Target, the probable transcriptional regulator ycf27 from Cyanobacteriota (possibly one domain of it): MSKSSFLILIAEDDSRTRQALINSVSAAGYKVIPAVDGQAALERFNAAAGTIDLIILDVLMPRMDGLQVCQIIRETSDVPIIIATVLGSSADRVTGLEMGANDYIVKPFSTKELIARIRSILRRVPSPNASSADRDENEPSSSTCQSPGSQIIKIGQLTIDPVTRKAYRGSHQLRLTEIEFRLIELLANRPGHIFSRGEILQDLWGYDASSAADTKTVDVHISRLRIKLDDHTKDPEFIVTIRGRGYMFLVQK
Binder, a nanobody, as it stands at the start: QVQLVESGGGLVQAGGSLRLSCTASGRTSSIGQMAWFRQAPGKERDRVSAIYRRSGYTWYHDSVKGRFTISRDNAKNTVYLQMNSLKPEDTAVYYCAALLRDAGGGPNRDYYWGQGTQVTVSS

The predicted pose of the binder on its target:
């Protein structure tokens, strides 16, 4: 089932910026709940009772800043959060991601850039509701019944179920965020392939990886995933860093 | 994995007060939020208040703001709901609920539920 009416909470204290964001995000086909500050963002998040699909938080807001809002939301929810920042130091960007944001975007940003990040975060494993518009018409046989579809991936003790979007190590369920699940799914589908940070960015966030600042997001999520896999030791079982090239899922023997 | 036990319900006249309590046991360190829900006959179960375990942030449904106060005692793994200025429309079964920290799920969370405690407000 396509969810063409995803619900996005936007917290921004500047009225002109907030209205521009509402207009841009609405024009892209999303429903928007605006909030004028961090306290309003939390109130609307709680009132929506789990129906919000993505949150955009400005960092600098009166009374309660976007990082505080993110931290509180993460006490109970892995809802996708994009932090919008005017870019202080690189430490400020890392702090937002360490507080649990899924991505950050540096002000000023284009509407095109924001919508691309929203779409990447909200993208799921292909659904039957996908439109056939603008297809080249010569790909349908290769995309149809030859693949087993949403097949379970089993590699060693790791089990990845694309249909339920759950992952296990042995009998223990791993509690992955949607980004972390997509990341392990991407890597584990092609063991031995070295994915550059740019490839990962394009696959998971939907944009070209042209700067080192953009690739930092990949490293943060790999690190989170490694911790959850208990794979952050010197002798990793699943994910290895190929220095200067990217990340690879180890081929199981 | 988490068990919740409510107490404190009963019959009270309009304008009166009651204090509900809910004690959590089991793997309580996994709890991110404790909440109170209520369900009147023929109606859906609605959340009336919540408290976040780590930050202490509290949330109230508009229908109870200013009348109900949620609080906690983390040492006892207990949350309380102080209900003042009770009205007949507050009559419902009140459920304690716990929401775990979500490291891998989507926006739909399974609450752990208590058995519920009846609150009846007579006019």
């Amino acid at each position: 089932m396509s969810k063409s009416s995803f619900l996005i909470l936007i917290a921004e204290d500047d009225s002109r910026t907030r209205q521009a964001l509402i207009n841009s995000v609405s024009a892209a086909g999303y429903k928007v709940i605006p909030a004028v500050d961090g306290q309003a963002a939390l109130e609307r998040f709680n009132a929506a009772a789990g129906t919000i699909d993505l949150i955009i938080l400005d960092v600098l807001m009166p009374r309660m800043d976007g990082l505080q809002v993110c931290q509180i939301i993460r006490e109970t929810s892995d809802v996708p959060i994009i932090i919008a920042t005017v870019l202080g130091s690189s430490a400020d960007r890392v702090t937002g991601l360490e507080m649990g944001a899924n991505d950050y975007i540096v002000k000023p940003f284009s509407t095109k850039e924001l919508i691309a990040r929203i779409r990447s975060i909200l993208r799921r494993v292909p659904s039957p509701n996908a439109s056939s518009a603008d297809r080249d018409e010569n790909e349908p046989s290769s995309s149809t019944c030859q693949s087993p579809g949403s097949q379970i991936i089993k590699i060693g003790q790791l089990t990845i179920d694309p249909v339920t979007r759950k992952a296990y190590r042995g009998s223990h369920q791993l509690r992955l965020t949607e980004i972390e699940f997509r990341l392990i799914e991407l890597l584990a589908n092609r063991p031995g392939h070295i994915f550059s940070r740019g490839e990962i960015l394009q696959d998971l966030w939907g944009y070209d990886a042209s700067s080192a600042a953009d690739t930092k997001t990949v490293d943060v999520h790999i690190s989170r995933l490694r911790i959850k896999l208990d794979d952050h030791t010197k002798d990793p079982e699943f994910i290895v860093t190929i220095r200067g090239r990217g990340y690879m899922f180890l081929v199981q023997k | 994995q988490v068990q919740l036990v409510e107490s404190g319900g009963g019959l009270v006249q309009a304008g009166g007060s009651l204090r509900l309590s809910c004690t959590a046991s089991g793997r309580t360190s996994s709890i991110g939020q404790m909440a109170w829900f209520r369900q009147a006959p023929g109606k859906e179960r609605d959340r009336v208040s919540a408290i976040y375990r780590r930050s202490g942030y509290t949330w109230y449904h508009d229908s109870v703001k200013g009348r109900f106060t949620i609080s906690r005692d983390n040492a006892k793994n207990t949350v309380y709901l102080q209900m003042n200025s009770l009205k007949p429309e507050d009559t419902a079964v009140y459920y304690c609920a716990a929401l775990l920290r979500d490291a891998g799920g989507g926006p739909n969370r399974d609450y752990y539920w208590g058995q519920g405690t009846q609150v009846t407000v007579s006019s």

Residues are numbered sequentially along each chain as shown. Structures and outcomes alike are computed: every effect on binding is an estimate from modelled complexes, and none has been tested in the laboratory.

The nanobody sits mainly on two helical stretches of the target. One offers L42, E43, N46 and A47; the other offers I72, E75 and T76. The surface is therefore mixed, with greasy patches (L42, A47, I72), polar side chains (N46, T76) and two negative charges (E43, E75). The binder's CDR2 covers much of it. Y52 lies against N46, I72, E75 and T76 and hydrogen-bonds to N46, Y57 rests on L42 and I72, and W59 covers E43, N46 and A47. At the framework edge, the binder's K65 forms a salt bridge with the target's E43. CDR3 reaches T76 and D78, and also a more distant part of the target around R175, L176, T177 and K228.

Problem: Would you expect S55K/A103G to destabilise the binder–target complex?

Solution: Yes, the complex is predicted to be strongly destabilised, and the starting design remains the current lead. In that lead, the binder's S55, in CDR2, touches the target's I72 and hydrogen-bonds to E75 through both its backbone and its side chain. A103, in CDR3, makes backbone hydrogen bonds to the target's L176, T177 and K228. The model finds no trustworthy placement for the candidate, so its new contacts cannot be read. Lysine is much bulkier than serine, which may be hard to fit in a close contact, but the two substitutions came together and the blame cannot be divided.

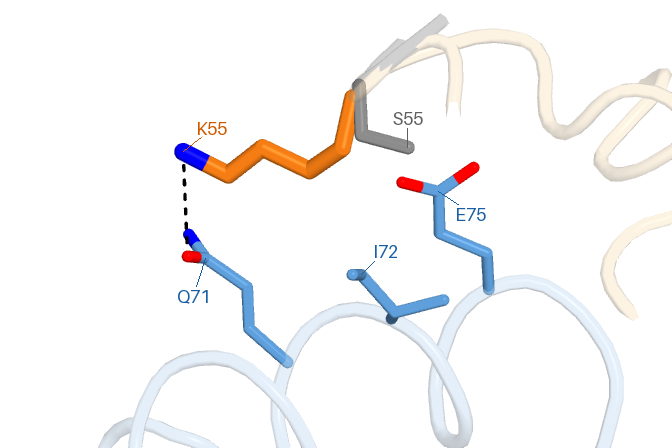
The S55K substitution in close-up, with the old side chain in gray, the new one in orange and the target's Q71, I72 and E75 in blue. These views use one predicted model apiece and draw its polar contacts as dashes; only those that persist from model to model count as bonds in the text.

Problem: Predicted verdict on D102E/A103S?

Solution: Neutral; predicted binding is about the same, and the lead is not replaced. Both positions are in CDR3. The binder's D102 has no lasting contact with the target, and E102 only grazes T76. A103 gives up its modelled backbone hydrogen bonds to L176, T177 and K228, and S103 merely brushes R175. Both changes are chemically modest, since glutamate keeps aspartate's charge and serine is nearly as small as alanine. That the prediction holds steady suggests those distant hydrogen bonds contribute little.

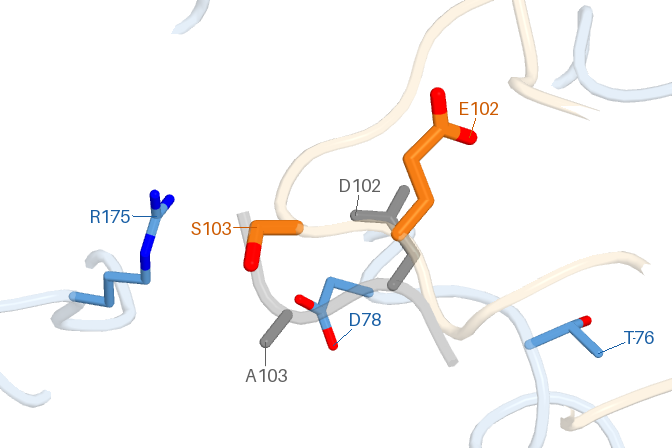
A103S and D102E in close-up, with the target's T76, D78 and R175.

Problem: I am working through a panel of designs and would really appreciate your view: is Y52P/A103E predicted to make the binder stick better to the target?

Solution: No, it is predicted to make binding much worse, and the lead stays as it was. The binder's Y52 is central to CDR2, hydrogen-bonding to the target's N46 and lying across N46, I72, E75 and T76. Proline has neither the aromatic ring nor the hydroxyl, so it cannot replace that combination. No reliable pose emerges for the candidate. A103E adds a charge in CDR3 at the same time, so the loss cannot be pinned on Y52P alone.

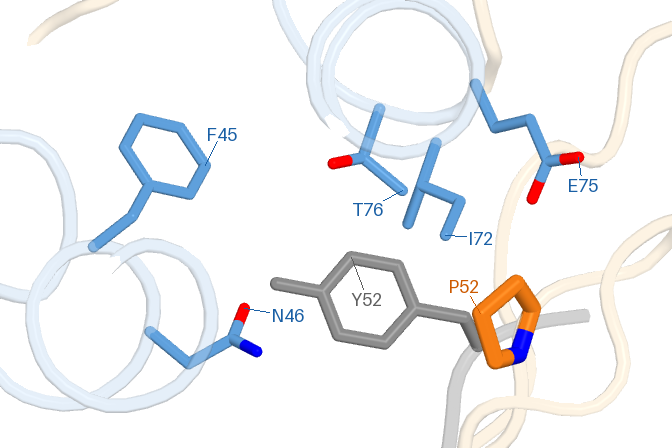
Y52P in close-up, with the target's F45, N46, I72, E75 and T76.

Problem: For predicted binding to the target, is the Y57V/G105S variant an upgrade or a downgrade?

Solution: A downgrade, and a large one by prediction; the lead is kept. The binder's Y57, in CDR2, rests on the target's L42 and I72, while the backbone of G105, in CDR3, hydrogen-bonds to D78. The candidate's placement is too uncertain to show what replaces them. Valine is still greasy but smaller than tyrosine and has no ring, so it probably covers less of the L42 and I72 patch. G105S may contribute too, and nothing here separates the pair.

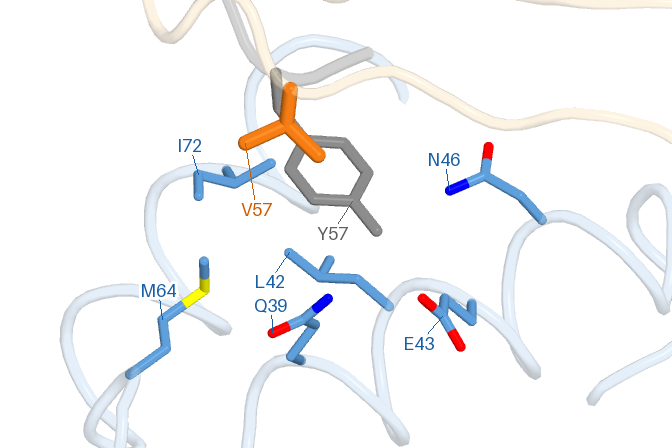
Y57V in close-up, with the target's Q39, L42, E43, N46, M64 and I72.

Problem: Characterise the predicted binding outcome of G104L.

Solution: Impaired binding, by a plain margin, so the lead holds. This substitution stands alone in CDR3. The binder's G104 shares a backbone-to-backbone hydrogen bond with the target's R175; L104 loses it and lies against D78 instead. A greasy side chain gains little from a charged neighbour, which probably makes this a poor exchange.

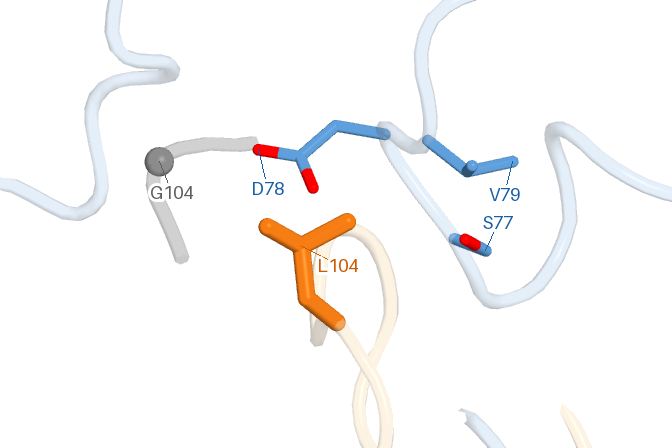
G104L in close-up, with the target's S77, D78 and V79.

Problem: Would you expect Y52K/D102T to destabilise the binder–target complex?

Solution: Yes, the complex is predicted to be strongly destabilised, and the lead is unchanged. The binder's Y52 again gives up its hydrogen bond to N46 and its broad contact with N46, I72, E75 and T76. D102 had no steady contact to lose. The candidate has no dependable pose. Lysine could in principle suit the negative E75, but it lacks an aromatic face, and any attraction of charge evidently does not rescue the pair.

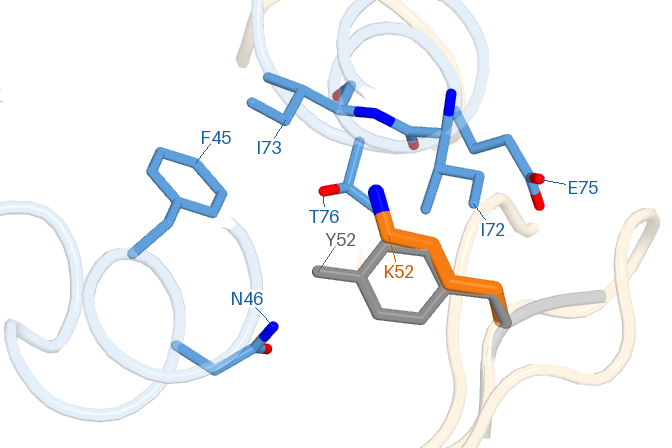
Y52K in close-up, with the target's F45, N46, I72, I73, E75 and T76.

Problem: Predicted verdict on G32A/D102T?

Solution: Beneficial, by a plain predicted margin; G32A/D102T is carried forward as the current lead. The binder's residue 32, in CDR1, only skims the target's E75 and T76, before and after. In CDR3, T102 lightly touches R175, where D102 had no steady contact. The whole pose also shifts. These faint contacts do not explain the gain, and the two substitutions share the credit. T102 was also in the previous, failing candidate, so it does not guarantee success.

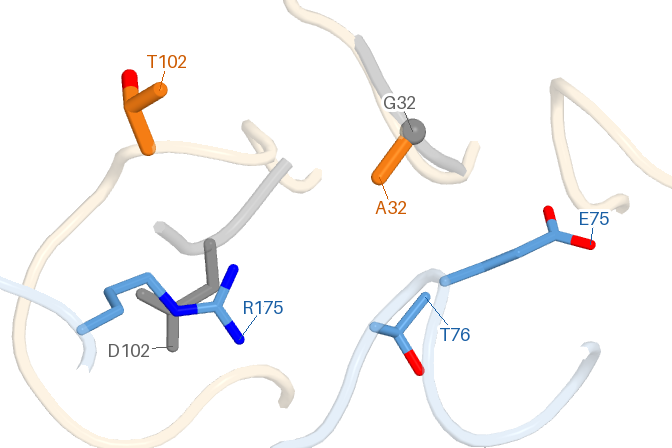
D102T and G32A in close-up, with the target's E75, T76 and R175.

Problem: I am working through a panel of designs and would really appreciate your view: is A103S, added to the current lead, predicted to make the binder stick better to the target?

Solution: No, predicted binding stays roughly where it was, and A103S is not carried forward. In the shifted pose the binder's A103, in CDR3, only brushes the target's R175, and S103 only brushes H172. One small side chain replaces another at the margin of the interface, so little is likely to change.

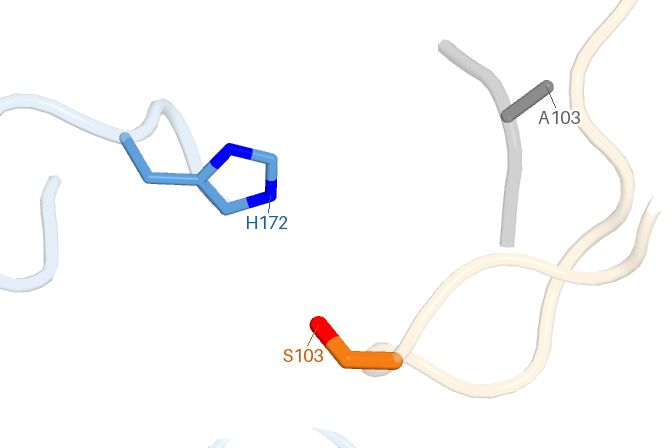
A103S in close-up, with the target's H172.

Problem: For predicted binding to the target, is the A32Q/S55N variant an upgrade or a downgrade?

Solution: A downgrade, again a large one by prediction, and the lead stands. The binder's A32 barely meets E75 and T76, whereas S55 hydrogen-bonds to E75 through both backbone and side chain. The model cannot place the candidate with confidence. Both replacements are larger than the originals, and the added bulk may disturb a close fit. Which one does the harm remains open.

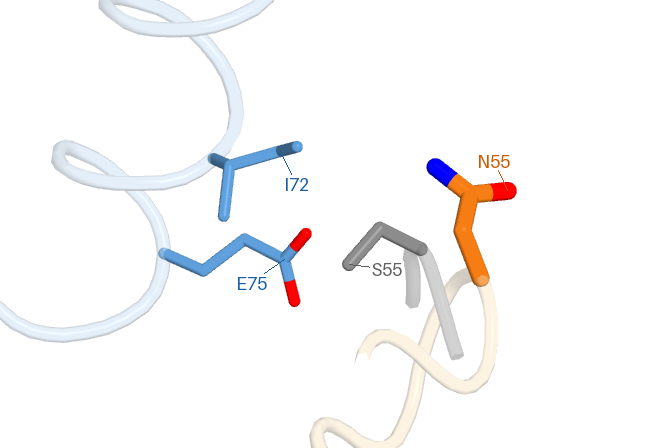
S55N in close-up, with the target's I72 and E75.

Problem: Characterise the predicted binding outcome of P107Y.

Solution: Unchanged binding, more or less, so the lead keeps proline. The binder's P107, in CDR3, lies against the target's T76 and S77. Y107 reaches further, touching R74, E75, T76 and S77, and its side chain hydrogen-bonds to the backbone of E75. The contacts look richer, yet the prediction does not improve. They do not explain why; extra contacts need not mean tighter binding.

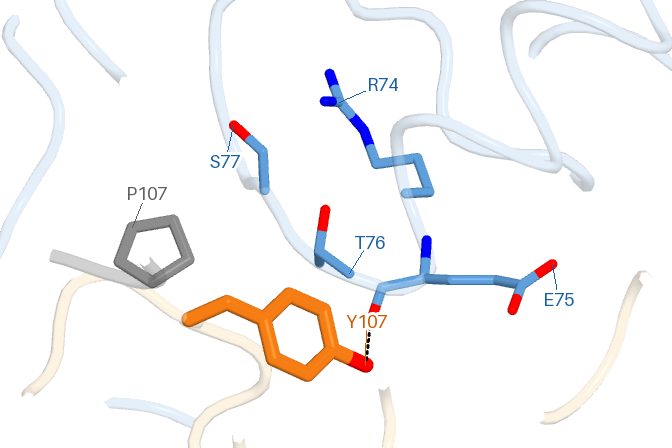
P107Y in close-up, with the target's R74, E75, T76 and S77.

Problem: Would you expect Y52H to destabilise the binder–target complex?

Solution: Yes, the complex is predicted to be plainly destabilised, and Y52 stays in the lead. This time the position is tested alone. The binder's H52 still covers the target's I72, E75 and T76 and gains a hydrogen bond to E75, but it loses both its hydrogen bond to N46 and its contact there. Nearby, R54 loses its contacts with E75, and W59 its hydrogen bond to the backbone of E43. Histidine's ring is smaller than tyrosine's, which probably leaves N46 out of reach.

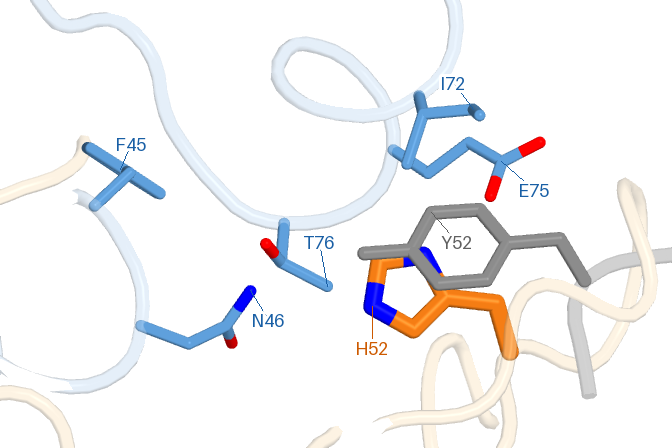
Y52H in close-up, with the target's F45, N46, I72, E75 and T76.

Problem: Predicted verdict on Q33E?

Solution: Beneficial, by a plain predicted margin, and Q33E joins G32A/D102T in the new current lead. The binder's Q33, in CDR1, grazes N46 and T76; E33 grazes only T76. Meanwhile Y52 gains a hydrogen bond to T76 but no longer lies against N46, and W59 loses its hydrogen bond to the backbone of E43. The gain belongs to this single substitution, but contacts won and lost in such balance do not clearly account for it.

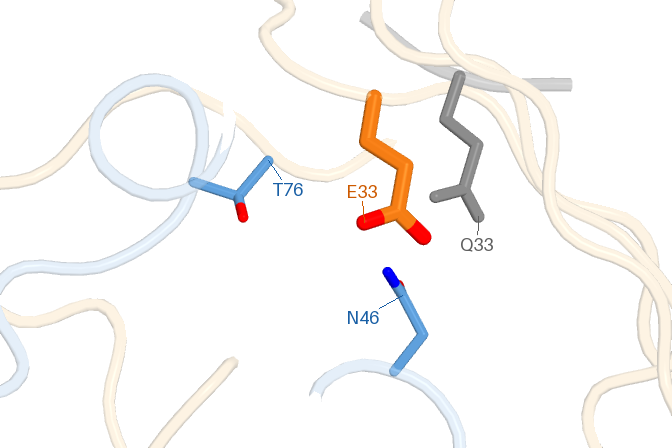
Q33E in close-up, with the target's N46 and T76.

Problem: I am working through a panel of designs and would really appreciate your view: is S55D/R109K predicted to make the binder stick better to the target?

Solution: No, it is predicted to make binding much worse, and the lead is retained. The binder's S55 hydrogen-bonds to E75 as before, while R109, in CDR3, just touches T76. No firm pose is found for the candidate. Aspartate would bring a negative charge towards the negative E75, a likely source of repulsion. R109K keeps its positive charge, but its share of the loss is unknown.

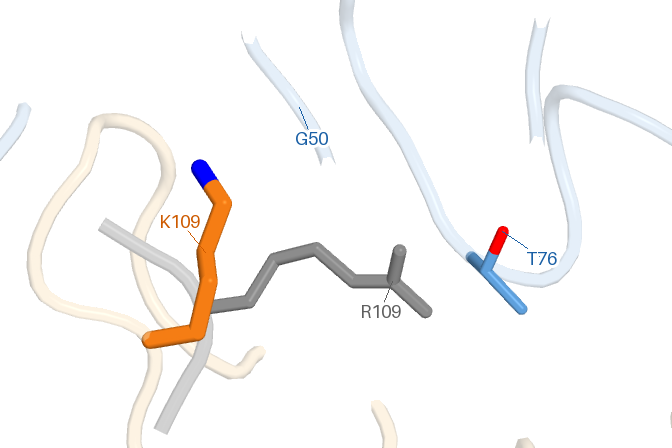
R109K in close-up, with the target's G50 and T76.

Problem: For predicted binding to the target, is the Y57S/P107V variant an upgrade or a downgrade?

Solution: A downgrade, large by prediction, so the lead survives. The binder's Y57 still rests on L42 and I72, and P107 now lies against G50. The candidate's own contacts cannot be trusted. Serine is small and polar, so it is poorly suited to cover a greasy patch, though P107V may also play a part.

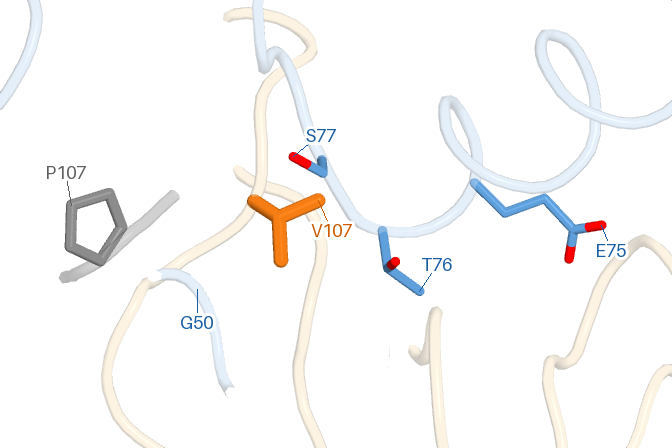
P107V in close-up, with the target's G50, E75, T76 and S77.

Problem: Characterise the predicted binding outcome of T102G.

Solution: Unchanged binding, near enough, and T102 stays in the lead. In the current pose the binder's T102 makes no steady contact; G102 lightly touches the target's R175, and the pose shifts. With so little resting on this side chain, removing it probably costs little.

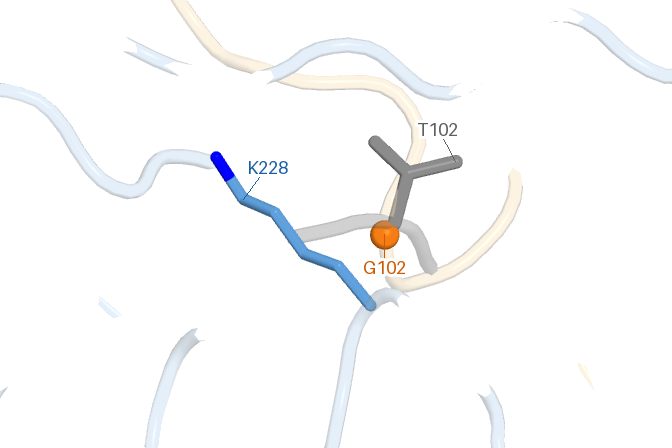
T102G in close-up, with the target's K228.

Problem: Would you expect W59Y to destabilise the binder–target complex?

Solution: No, predicted stability stays about the same, and W59 is kept. In CDR2, the binder's Y59 covers the target's N46 and A47 just as W59 does, and the neighbouring R47 gains contact with N46. Both side chains are aromatic, which is probably why the exchange is tolerated.

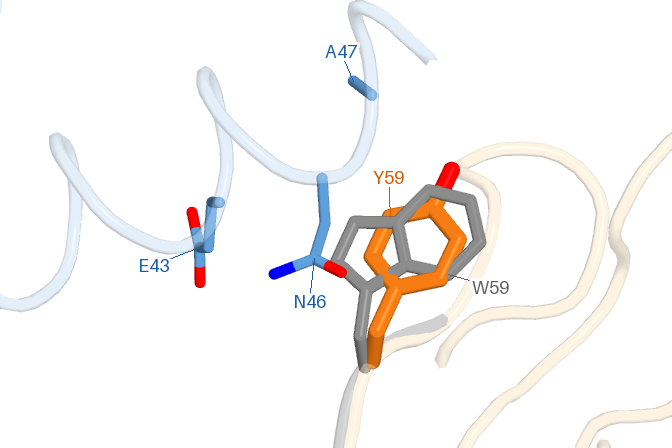
W59Y in close-up, with the target's E43, N46 and A47.

Problem: Which design is the overall best, and how does it compare with the start?

Solution: It is the lead carrying G32A/Q33E/D102T, predicted to bind far better than the starting design, with moderate confidence in its modelled interface.

Best design: QVQLVESGGGLVQAGGSLRLSCTASGRTSSIAEMAWFRQAPGKERDRVSAIYRRSGYTWYHDSVKGRFTISRDNAKNTVYLQMNSLKPEDTAVYYCAALLRTAGGGPNRDYYWGQGTQVTVSS

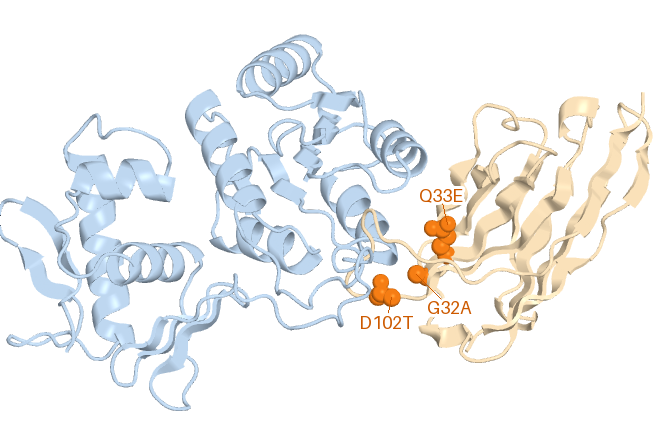
The whole final complex, with the target in pale blue, the binder in pale orange and the side chains that differ from the start as orange spheres.

Problem: What does this target want from a binder?

Solution: The predictions favor an aromatic CDR2 surface laid over the two helices. At position 52 they favor tyrosine, which combines a broad ring with hydrogen bonds to the target's N46 and T76. Histidine alone is predicted to be worse, and proline and lysine fail in company. At 57, a large aromatic side chain seems to suit L42 and I72; valine and serine both fail, though always beside a second substitution. At 59, tryptophan and tyrosine serve equally well over N46 and A47.

Position 55 seems to want a small, uncharged side chain beside E75. Lysine, asparagine and aspartate all coincide with large predicted losses, but each had a partner, so this is a strong suspicion and not a proof. The binder's K65 faces E43 with the opposite charge, a sensible pairing that no candidate tests.

In CDR1, glutamate at 33 is favored for reasons the contacts leave unclear, and alanine at 32 is favored only as part of a pair. In CDR3, glycine at 104 is better left alone than replaced by leucine. Positions 102 and 103 tolerate several small changes, and 107 accepts tyrosine without benefit. The predictions therefore favor protecting the CDR2 core, avoiding bulk or negative charge beside E75, and not counting added contacts as added affinity.